# Edits to a nanobody against ribonuclease VapC

The target was the bacterial ribonuclease VapC.

Target sequence: MKRYVLDSHAMIAFFEDEAGADAVAALLREFLANKAKGYMSVVNWGEICYSTMREQGREEAEKVLLQFAKYPIELVDADQVLTHEAAKLKGAYRIAYADCFAAALSLKLKAILVTGDPEFRQLEEKVSIQWIHPNG

Starting nanobody, numbered sequentially: EVQLVESGGGLVQPGGSLRLSCAASGFDILLYGMSWVRQAPGKGLEWIGRIARSGRTSYNPSLQSLVTISRDNSKNTLYLQMNSLRAEDTATYYCARTKGRDPFGMAYWGQGTTVTVSS

All structures and binding outcomes were computed, and none was checked by experiment.

## CDR3 and the flanks of CDR1

The first mutant carried T98A, at a CDR3 threonine with no consistent target contact. T98A probably made little difference to predicted binding, so the starting design remained the reference, the best design so far. The alanine also stayed off the target, and binder L31 lost its contact with target A25 at no evident cost.

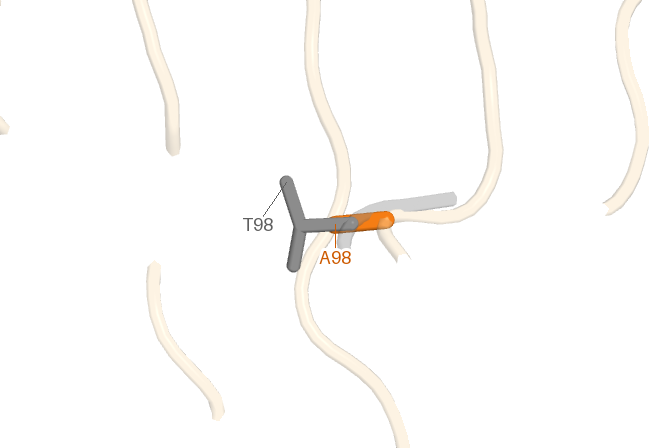
T98A, with the old side chain gray and the new one orange; target residues, blue in close-ups, are too distant to appear. Here and below, any dashes link polar atoms that lie close in one sampled model; the discussion ignores those that don't recur across predictions.

Binding was next evaluated for Y32A, at a CDR1 tyrosine that grazed target D22 and A25. The edit hurt predicted binding and was dropped. Alanine made no lasting contact, and binder L31 again lost target A25. The ring may have supported the neighbouring loop residues.

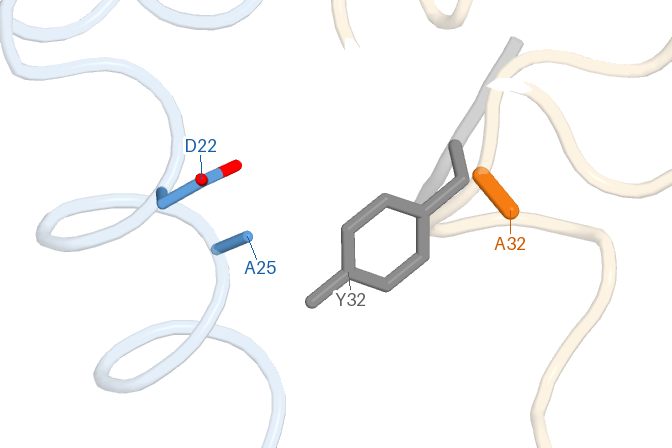
Y32A beside target D22 and A25.

F27R replaced a CDR1 phenylalanine that had no stable target contact. The mutant was predicted to bind about as before and was not kept. Arginine lay against target L32, binder L30 reached the same residue, and binder R53 gained target F15. Binder L31 and R53 both lost contacts with target Y71, so gains and losses may have cancelled.

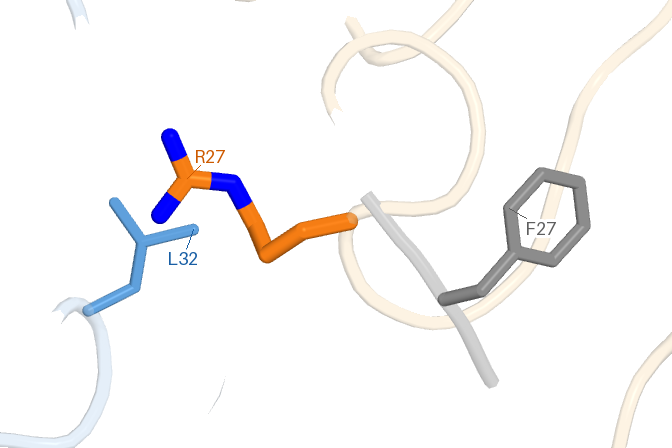
F27R near target L32, with the old binder overlaid on the new pose.

## The CDR1 and CDR2 loops

L31D put a charge in place of a CDR1 leucine nestled among target A25, L28, R29, L32 and Y71. The modelled complex was far less tightly bound than the reference, and the binder could not be placed reliably. Burying a carboxylate in this largely nonpolar patch was probably costly, even with target R29 nearby.

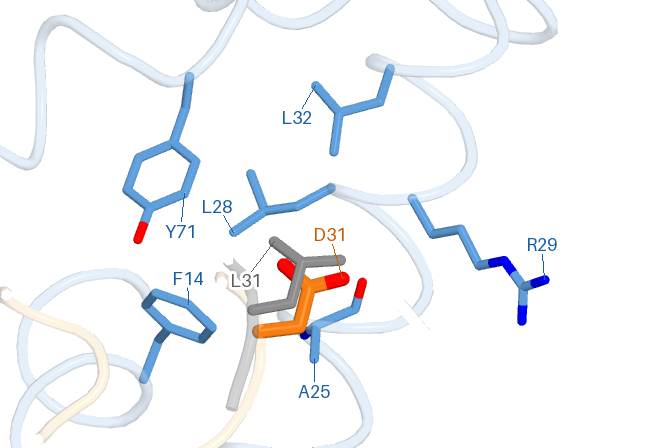
L31D overlaid on the reference pose, among target F14, A25, L28, R29, L32 and Y71.

L30F+R53S+S54D altered both loops. Binder L30 had rested on target K70 and Y71, and binder S54 on target F15. Binder R53 had formed salt bridges with target D17 and D22, lain against target F14 and hydrogen-bonded to its backbone. The backbones of binder L30 and R53 had also bonded to target Y71. Together the edits greatly weakened predicted binding and left no dependable pose. Losing the salt bridges was a plausible cause, but no edit could be singled out.

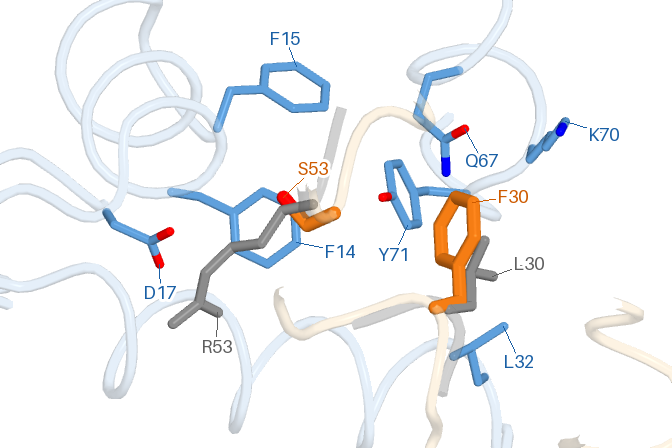
R53S and L30F overlaid on the reference pose, with target F14, F15, D17, L32, Q67, K70 and Y71.

F27A truncated the CDR1 phenylalanine that lay off the target. It probably impaired binding, according to the prediction, and the binder's placement became uncertain. Direct contacts did not explain this. Since arginine had been tolerated, a large side chain here may have helped hold the loop in shape.

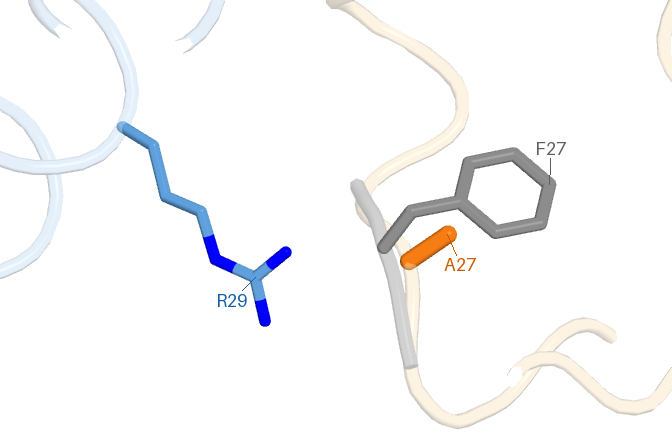
F27A near target R29.

## The base of CDR3

Binding was evaluated for A107D, at an alanine with no persistent target contact. The edit helped predicted binding, and this mutant became the reference. Aspartate did not engage the target either. Elsewhere, binder L30 gained target L32 and binder R53 hydrogen-bonded to the backbone of target A21, while binder L31 lost target A25. The benefit was presumably indirect.

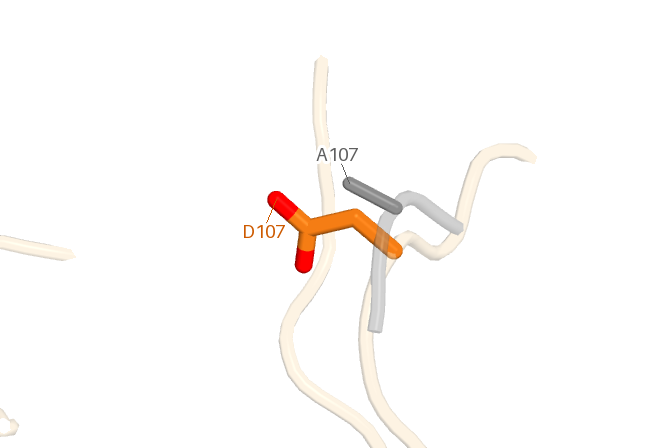
A107D, with no target residue close enough to be shown.

## The nonpolar patch

L31Y enlarged the leucine that now sat against target L28, R29, L32 and Y71. The mutant was predicted to bind far less readily, and no trustworthy pose emerged. The patch may have lacked room for the ring or a partner for its hydroxyl.

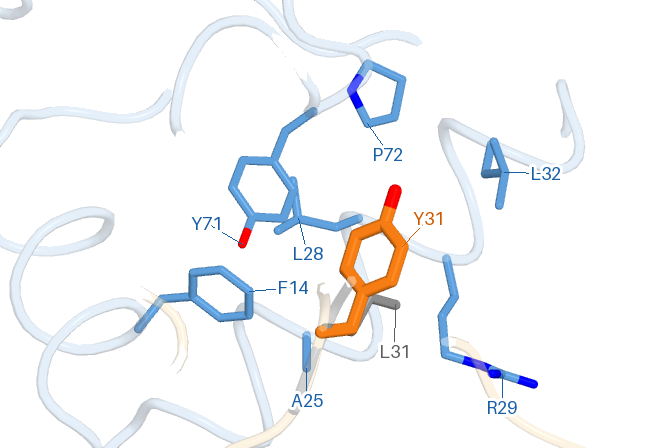
L31Y among target F14, A25, L28, R29, L32, Y71 and P72.

L31F replaced the same leucine with a ring lacking that hydroxyl. The computed complex was less tightly bound than the reference, so leucine stayed. Phenylalanine reached target F14 and A25 but gave up target Y71, binder L30 lost target L32 and K70, and CDR2 contacts shifted. A nonpolar ring seemed less disruptive than aspartate or tyrosine, yet bulky enough to disturb its neighbours.

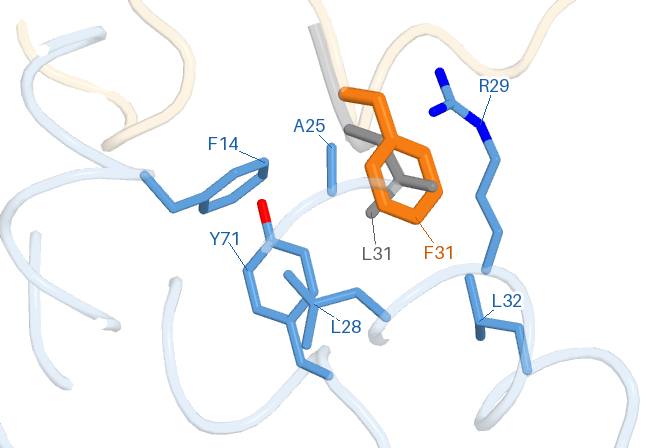
L31F among target F14, A25, L28, R29, L32 and Y71.

## The acidic patch

R53F removed the CDR2 arginine that paired with target D17 and D22, leaned on target F14 and hydrogen-bonded with target A21 and Y71. The edit sharply weakened predicted binding, leaving the pose unresolved. Phenylalanine offered nonpolar surface but no positive charge, which the acidic residues probably required.

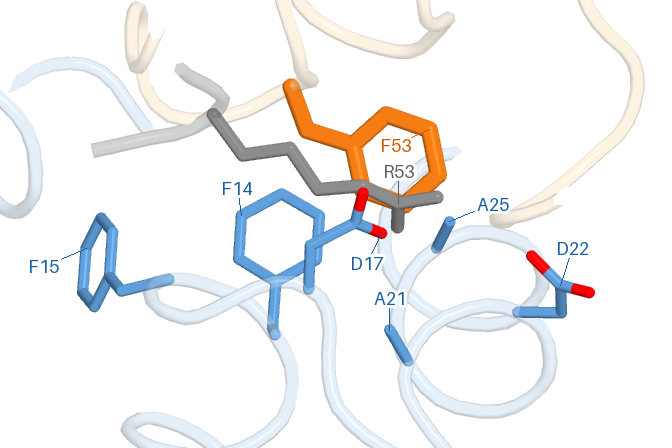
R53F with target F14, F15, D17, A21, D22 and A25.

G100K added a side chain to the CDR3 glycine whose backbone hydrogen-bonded to target D17. It was expected to impair binding severely, and the mutant had no well-defined placement. Although lysine suited the local charge, the loop may have needed glycine's small size or backbone freedom.

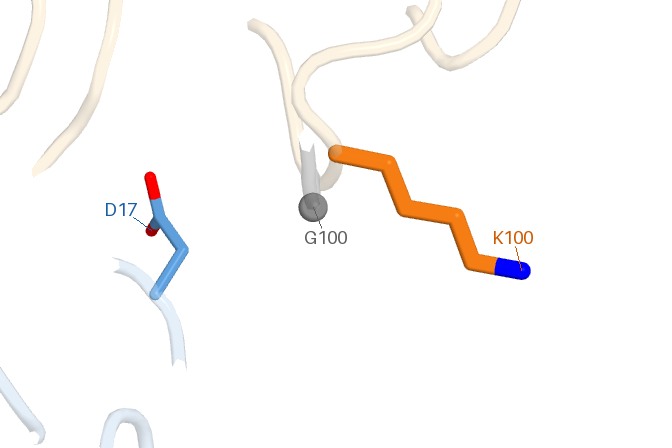
G100K beside target D17.

## The rim of the nonpolar patch

Binding was evaluated for L30I, at a CDR1 leucine that touched target L32, K70 and Y71. The edit neither clearly helped nor hurt predicted binding and was not retained. Isoleucine lost target L32 but kept the other contacts and the backbone hydrogen bond to target Y71, which apparently sufficed.

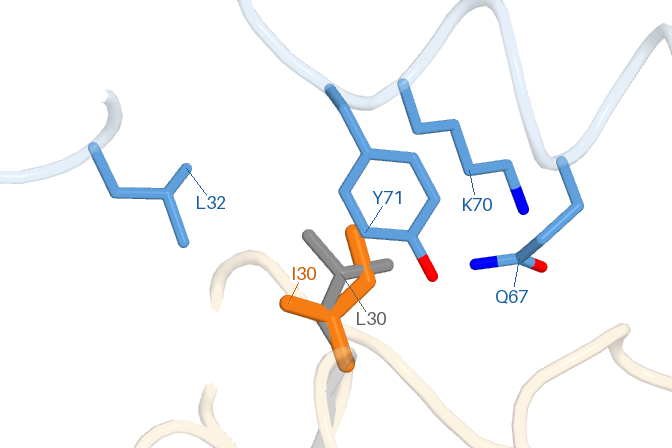
L30I with target L32, Q67, K70 and Y71.

D28E lengthened a CDR1 aspartate that only brushed target L32. The mutant was predicted to bind more readily, making D28E+A107D the reference. Glutamate lay along target R29 and formed a salt bridge with it, although binder R53 lost its hydrogen bond to target A21. The extra methylene probably brought the carboxylate within reach of the target arginine.

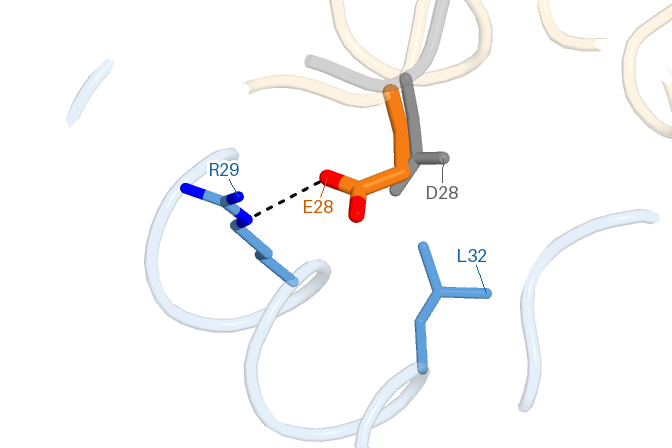
D28E beside target R29 and L32.

## Loop contacts around target D17 and Y71

R53H exchanged the arginine that bridged target D17 and D22 and contacted target F14, A21 and Y71. The modelled complex was much less tightly bound than the reference, with no reliable pose. Histidine is shorter and mostly neutral, so, like phenylalanine, it probably could not sustain the salt bridges.

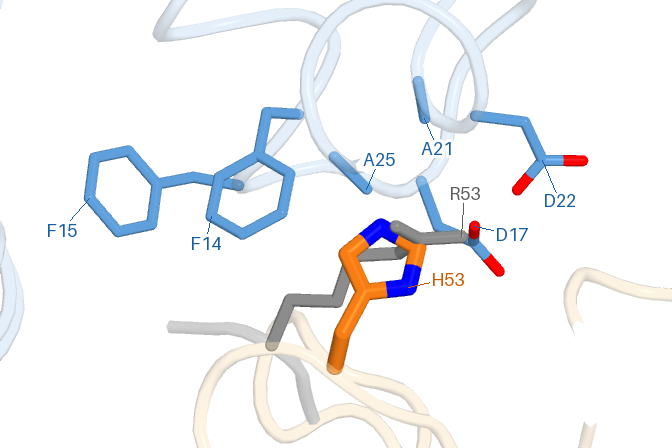
R53H with target F14, F15, D17, A21, D22 and A25.

L30I was then applied to the updated reference, where the leucine still touched target L32, K70 and Y71. It had no appreciable effect on predicted binding, and the reference stood. Isoleucine kept only its packing and backbone hydrogen bond with target Y71, suggesting that the other contacts were dispensable.

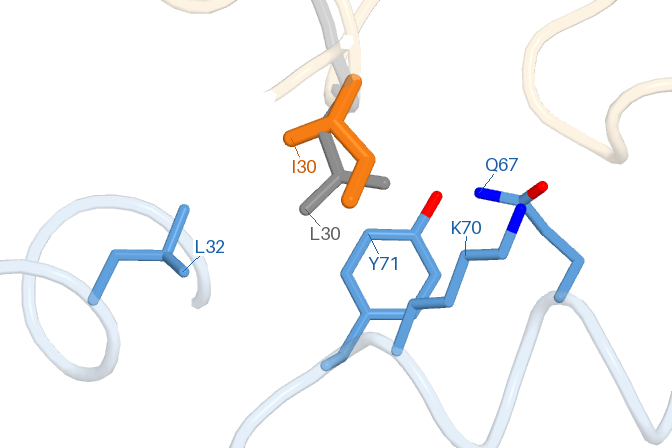
L30I beside target L32, Q67, K70 and Y71.

G100H placed a ring on the glycine whose backbone bonded to target D17. By prediction, it probably impaired binding greatly. Histidine merely skimmed target D17 and E18, and the hydrogen bond disappeared. Binder R101 lost its salt bridge with target E16, which paired with binder R56 instead, and binder L30 lost target L32. As with lysine, a side chain here seemed to keep CDR3 from settling against the target.

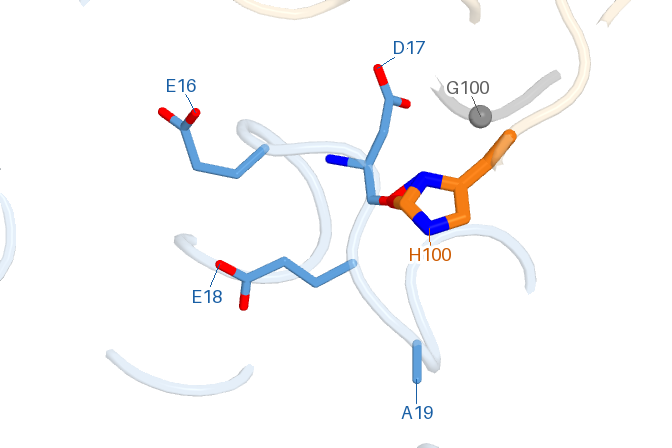
G100H with target E16, D17, E18 and A19.

Binding was evaluated for L30I+T57L+T98A. Binder L30 had touched target L32, K70 and Y71, whereas T57 in CDR2 and T98 in CDR3 had no regular target contacts. The combination helped predicted binding and became the reference. Binder I30 held only target Y71, L57 stayed off the target, and A98 grazed target D17. These contacts did not explain the gain. L30I and T98A had each been roughly neutral alone, but T57L was never isolated, so no single edit could be credited.

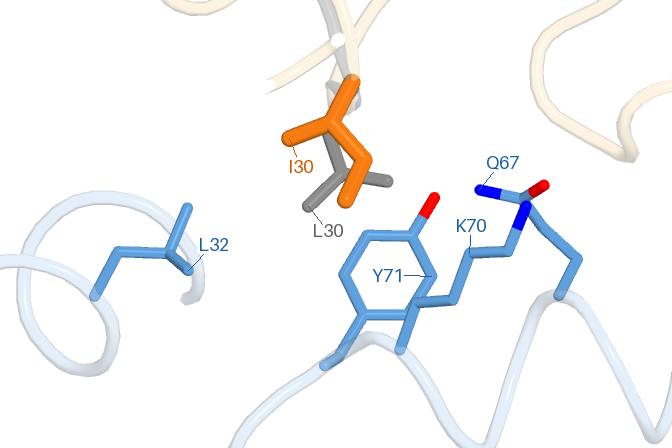
L30I in the combined mutant, with target L32, Q67, K70 and Y71.

## The whole interface

The best design carried D28E+L30I+T57L+T98A+A107D. It was predicted to bind far better than the start, with moderate confidence in the modelled interface.

Final sequence: EVQLVESGGGLVQPGGSLRLSCAASGFEIILYGMSWVRQAPGKGLEWIGRIARSGRLSYNPSLQSLVTISRDNSKNTLYLQMNSLRAEDTATYYCARAKGRDPFGMDYWGQGTTVTVSS

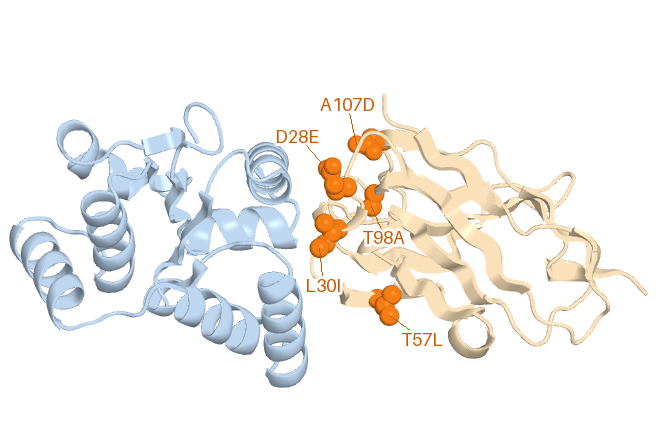
The final complex, with the target pale blue, the binder pale orange and side chains that differ from the start as orange spheres.

The predictions favored a binder that engaged both a nonpolar and an acidic patch. In CDR1, this meant leucine at 31 against target L28, R29, L32 and Y71, leucine or isoleucine at 30 on target Y71, and glutamate at 28 to reach target R29. At the acidic patch, it meant arginine at 53 for target D17 and D22, and glycine at 100 for a backbone bond to target D17. Binder K99 and R101 added salt bridges to target D22 and E16, respectively, though neither was varied.

Away from direct contact, the predictions favored aspartate at 107 and a large residue at 27, along with tyrosine over alanine at the peripheral position 32. They disfavored aspartate or aromatic rings at binder position 31, rings in place of arginine at 53, and bulky side chains at 100.